Shaping a nanobody against a DUF4219 domain-containing protein

An arginine stands midway along a helical stretch of the DUF4219 domain-containing protein from Pleosporales, offering both a positive charge and a long hydrocarbon stem. The nanobody studied here settles around it. Every complex described is a model, and every binding outcome is a prediction drawn from such models, not a measurement.

Target: MATGSAVTRVTVILNTPDDWFNWIFLCRDFAKDHKIWQYVNPDTPKESLPDLEAANPKPQLTDYKARASKLSDLSTEDRDSYRWEVEQWRLDEITLQKQERALVQLNTEITRSIATRHLYLIQDLPTVYDRLVALKKQFCPSTADRSRDLIVRGCAKYAGAW

Starting nanobody: QVQLQESGGGLVQAGGSLRLSCAASGNTLGIFKMGWYRQAPGKERELVASIGYYGRTNYADSVKGRFTISRDNAKNTVYLQMNSLKPEDTAVYYCAAEALTTDGGVFDPSESYIYWGQGTQVTVSS

Residues are numbered sequentially along each chain, without an antibody scheme. The arginine is target R101, initially contacted by binder F32 in CDR1 and by L100 and P109 in CDR3. Mutations are always in the binder, and each variant is compared with its parent, the best design so far.

L100Q+S112D is strongly disfavored by the calculation. In CDR3, L100 rests against target R101, V104 and Q105, while S112 only grazes R101. The variant has no reliable pose, so the lost leucine packing cannot be separated from the added charge.

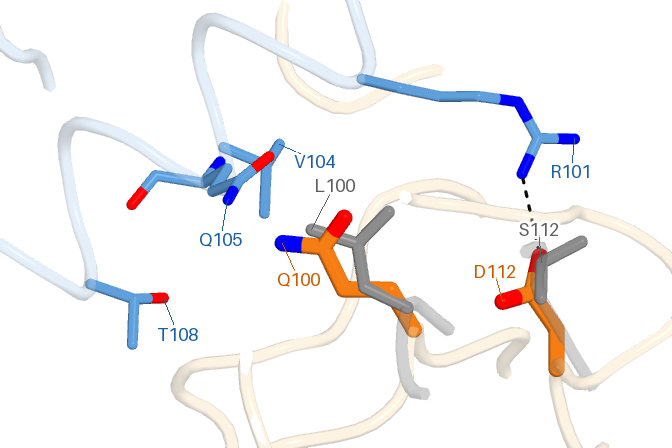
L100Q+S112D near target R101, V104, Q105 and T108, with old side chains gray, new ones orange and target residues blue. Each close-up shows one of several predicted models, with close polar atoms joined by dashes; some don't hold up in repeat predictions, and the text doesn't count them.

F32S+Y53L is predicted to bind far more weakly. F32 covers target R101 and V104, and Y53 in CDR2 lies against target V104 and P126, hydrogen-bonding to the proline's backbone. Removing both rings may leave this patch poorly covered, though the modeled pose is too uncertain to tell.

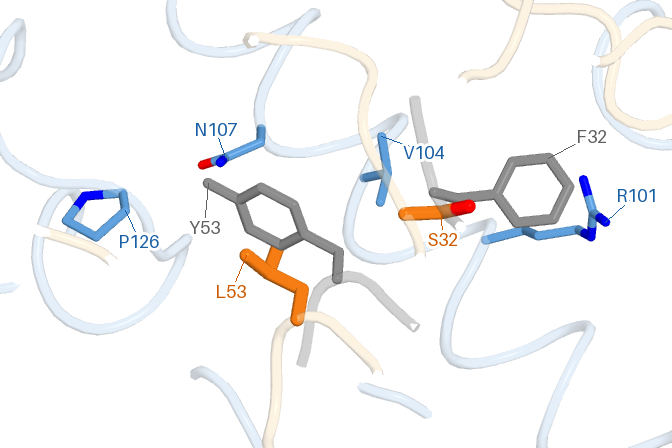
F32S+Y53L beside target R101, V104, N107 and P126.

With R56S+Y113F, computed binding drops sharply, and no dependable pose emerges. R56 in CDR2 runs along target L52, E53 and L96, hydrogen-bonds to the A55 backbone and forms salt bridges with E93 and E100. Serine has neither that reach nor that charge. Binder Y113 has no lasting contact, making the arginine the likelier cause.

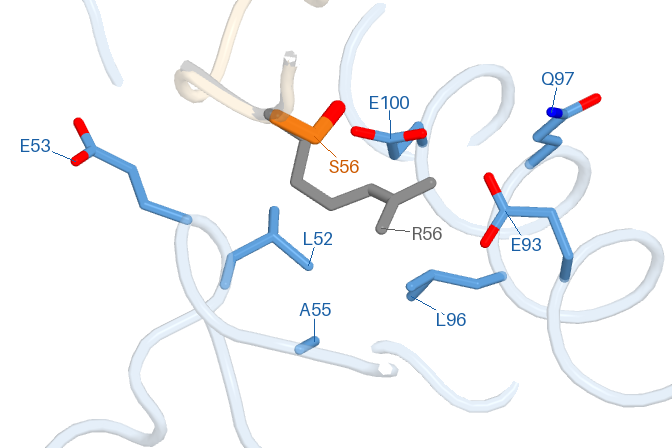
R56S, laid onto the parent's pose, with target L52, E53, A55, E93, L96, Q97 and E100.

Y53W+D103E leaves predicted binding about the same, and the parent is kept. Tryptophan reproduces the tyrosine's contacts with target V104 and P126, including the hydrogen bond, suggesting room for either aromatic. CDR3 position 103 stays unengaged, while binder V106 loses target V7.

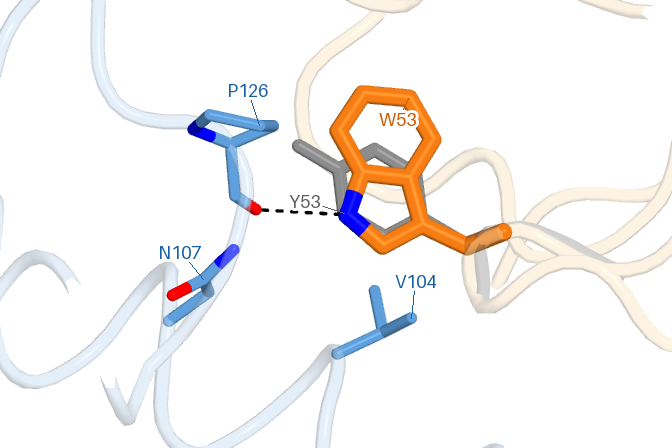
Y53W beside target V104, N107 and P126.

R56G+L100I is predicted to diminish binding greatly. Glycine removes the side chain bridging target E93 and E100, and isoleucine reshapes the one lying on target V104. Without a trustworthy pose, either could contribute.

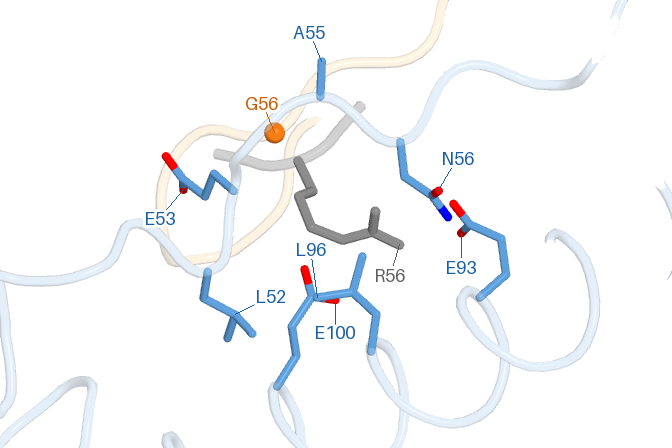
R56G with target L52, E53, A55, N56, E93, L96 and E100.

Computed binding goes down with L100S+E111D, again without a well-defined pose. Binder E111 merely brushes target A2, so a plausible cost is that serine is too small to cover target R101 and V104 as leucine does.

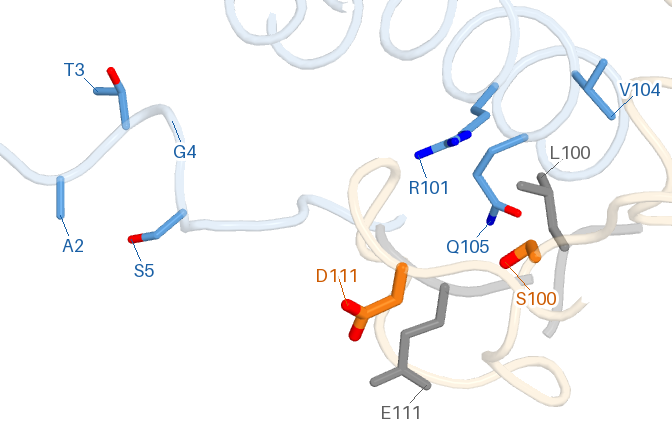
L100S+E111D with target A2, T3, G4, S5, R101, V104 and Q105.

G52T+G55L is favored by the calculation and becomes the parent. These CDR2 glycines offered little contact. Now T52 nestles against target E100 and hydrogen-bonds to it, while L55 lies along target E53. A glutamate presents a nonpolar stem as well as an acceptor tip, which may explain why both new side chains fit.

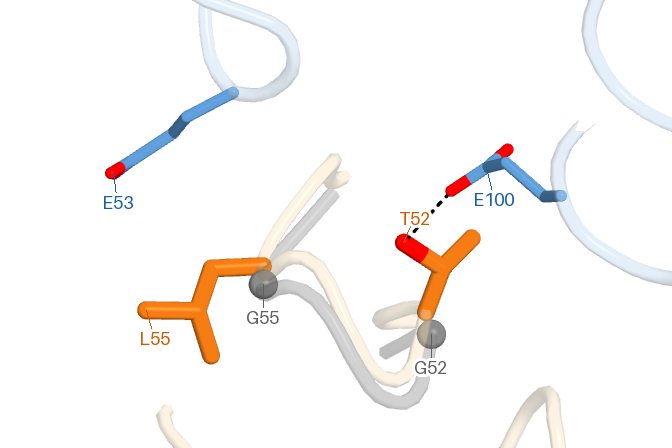
G52T+G55L beside target E53 and E100.

F32W+R56A is predicted to bind much more weakly and cannot be placed reliably. Tryptophan might crowd target R101 and V104, while alanine cannot pair with target E93 and E100. The repeated pattern suggests that binder R56 is an anchor, although it is never mutated alone.

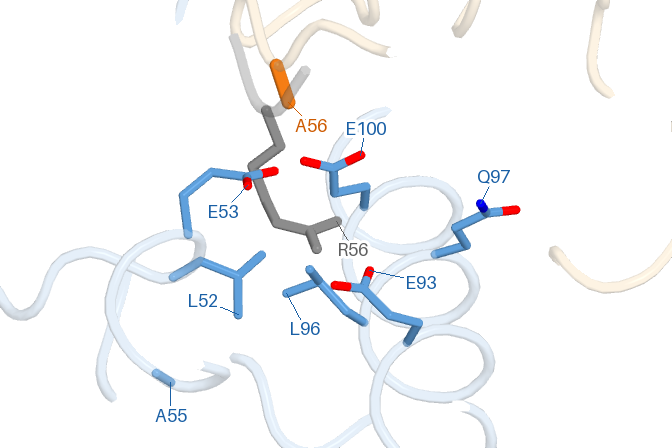
R56A with target L52, E53, A55, E93, L96, Q97 and E100.

The calculation heavily disfavors V106A+P109R. In CDR3, position 106 trades target R9 for E109, and the new arginine loses the proline's packing on target R101 and Q105. Binder F107 gains target F30, L106 and E109, evidently without compensating. Losing a rigid ring and placing a positive charge near target R101 could both be costly.

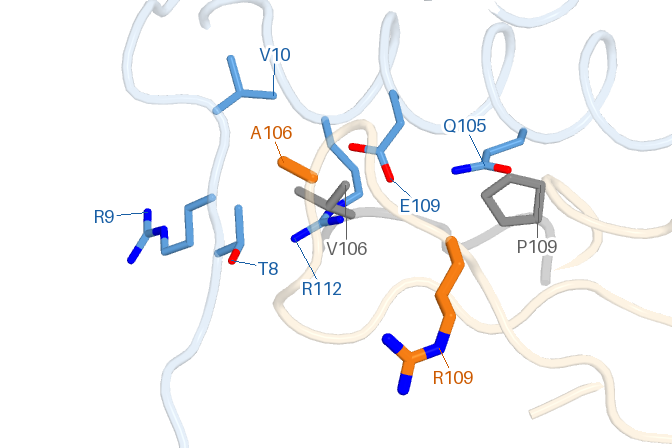
V106A+P109R, with the parent laid onto the new pose, near target T8, R9, V10, Q105, E109 and R112.

L100T+V106Y is predicted to boost binding, and both mutations are carried forward. T100 retains contact with target R101 and V104 and hydrogen-bonds to Q105. Threonine combines a hydroxyl with a methyl group that serine lacks, which may suit this partly polar spot. Y106 moves from target R9 to M1 and A2, binder F107 gains target F30 and H34, and P109 also reaches H34. The benefit may therefore come from the whole loop reseating.

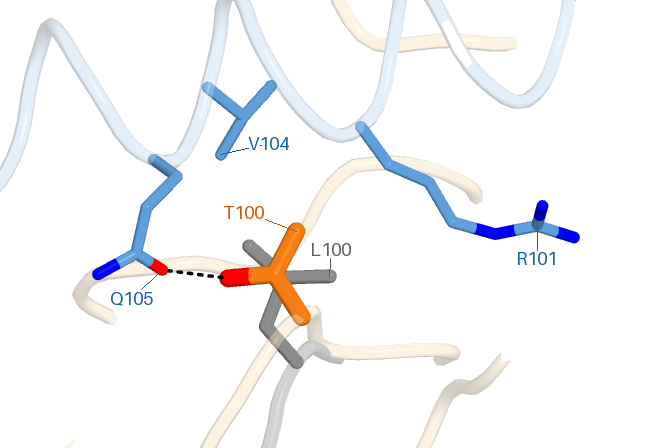
L100T beside target R101, V104 and Q105.

Computed binding falls steeply with D103Y+S112L. Y103 finds no stable partner, and L112 only skims target R101, as serine did. Meanwhile binder T100 loses target V104 and its hydrogen bond to Q105, and binder F107 loses target H34. The bulkier residues apparently disturb CDR3 indirectly.

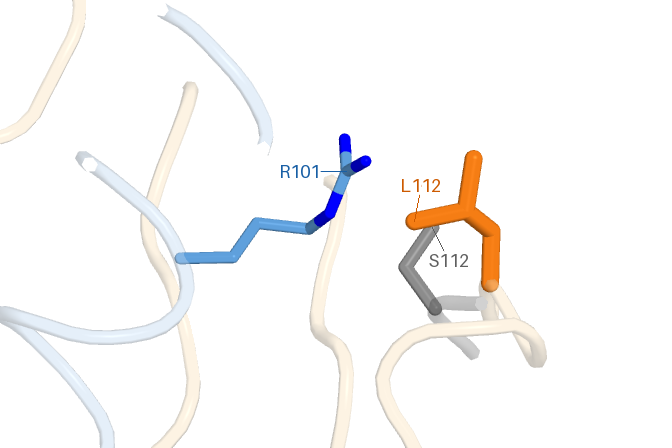
S112L beside target R101.

L29S+F32N is predicted to bind more tightly and becomes the parent. In CDR1, S29 gives up most of the leucine's contact with target T108. N32 stays on target V104 but exchanges R101 for E100, and binder T100 slips off V104. These contacts do not readily explain the gain, though a compact amide may suit the charged surroundings better than a ring.

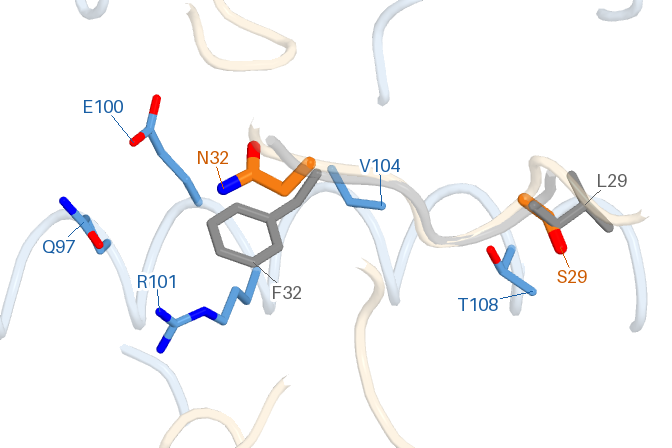
L29S+F32N with target Q97, E100, R101, V104 and T108.

K33G+P109G is predicted to diminish binding severely. In this parent, K33 of CDR1 hydrogen-bonds to target Q97, while P109 sits against target H34 and K98, its backbone hydrogen-bonded to R101. The glycines forfeit these contacts and the pose shifts. Binder T100 and F107 both leave target R101, and F107 exchanges target H34 for E109. Added loop flexibility may compound the direct losses.

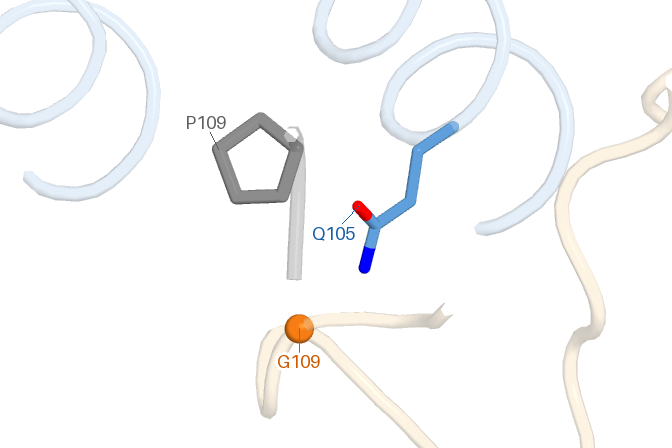
P109G near target Q105, with the parent laid onto the new pose.

T100L+S112G is disfavored by the calculation. The restored leucine touches target R101, V104 and Q105 but cannot supply threonine's hydrogen bond, and G112 makes no lasting contact. Binder N32 also loses target E100, and K33 loses its bond to target Q97. This fits a preference for threonine, though the glycine may share responsibility.

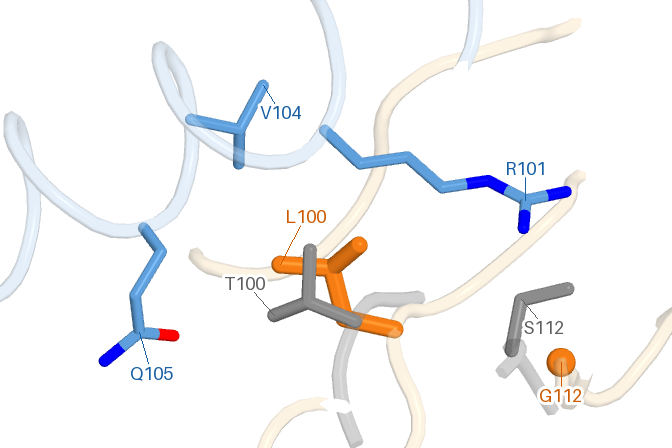
T100L+S112G near target R101, V104 and Q105.

For N58E+G105L, computed binding is essentially unchanged, so the parent stays. E58 in CDR2 gains a salt bridge to target K58, while L105 in CDR3 only brushes target V7, T8 and R9. An exposed ion pair competes with water and may add little, or the mutations may offset each other.

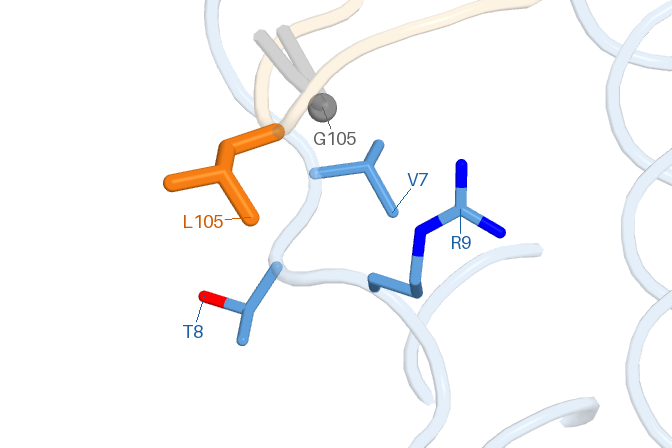
G105L beside target V7, T8 and R9.

G105D+F107T is predicted to bind more weakly. The F107 ring fits among target F30, H34, R101, A102 and Q105. Threonine replaces that broad packing with hydrogen bonds to Q105, and binder P109 loses target K98. With D105 scarcely reaching target R112, the vacated aromatic site is the more likely cost.

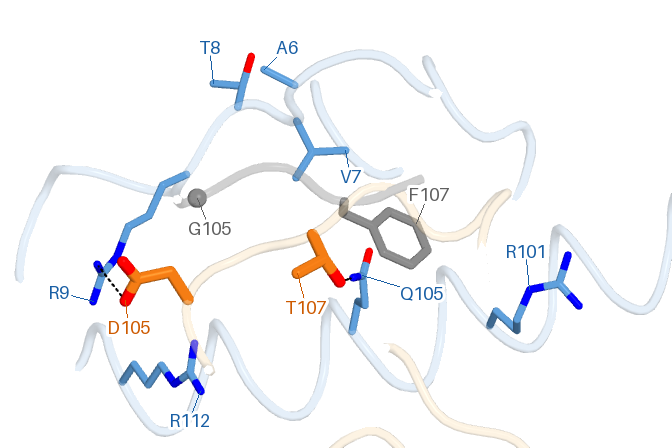
G105D+F107T with target A6, V7, T8, R9, R101, Q105 and R112.

The best design overall carries L29S+F32N+G52T+G55L+L100T+V106Y. It is predicted to bind far more tightly than the starting nanobody, with a confidently modeled interface.

Final nanobody: QVQLQESGGGLVQAGGSLRLSCAASGNTSGINKMGWYRQAPGKERELVASITYYLRTNYADSVKGRFTISRDNAKNTVYLQMNSLKPEDTAVYYCAAEATTTDGGYFDPSESYIYWGQGTQVTVSS

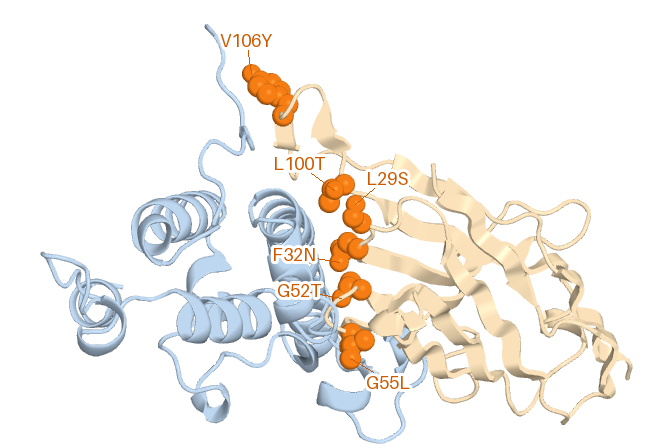
The final complex, with the target pale blue, the binder pale orange and side chains that differ from the start as orange spheres.

Because all mutations come in pairs, the preferences of single positions remain inferences. In CDR2, the predictions favor arginine at 56 to bridge target E93 and E100, threonine at 52 to hydrogen-bond to E100, and leucine at 55 along target E53. An aromatic at binder 53 covers target V104 and P126, and binder Y54, never varied, lies on target L52, L103 and T127. In CDR1, they favor a compact asparagine at 32 and lysine at 33, which reaches target Q97.

In CDR3, the predictions favor surrounding target R101 with threonine at 100, also bonded to target Q105, phenylalanine at 107, reaching target F30 and H34, and proline at 109. Binder E98, also untested, supplies the countercharge to R101. The changes they argue against are shortening binder R56, removing the rings of F107 or P109, and replacing S112, which contacts little but may help hold the loop in shape.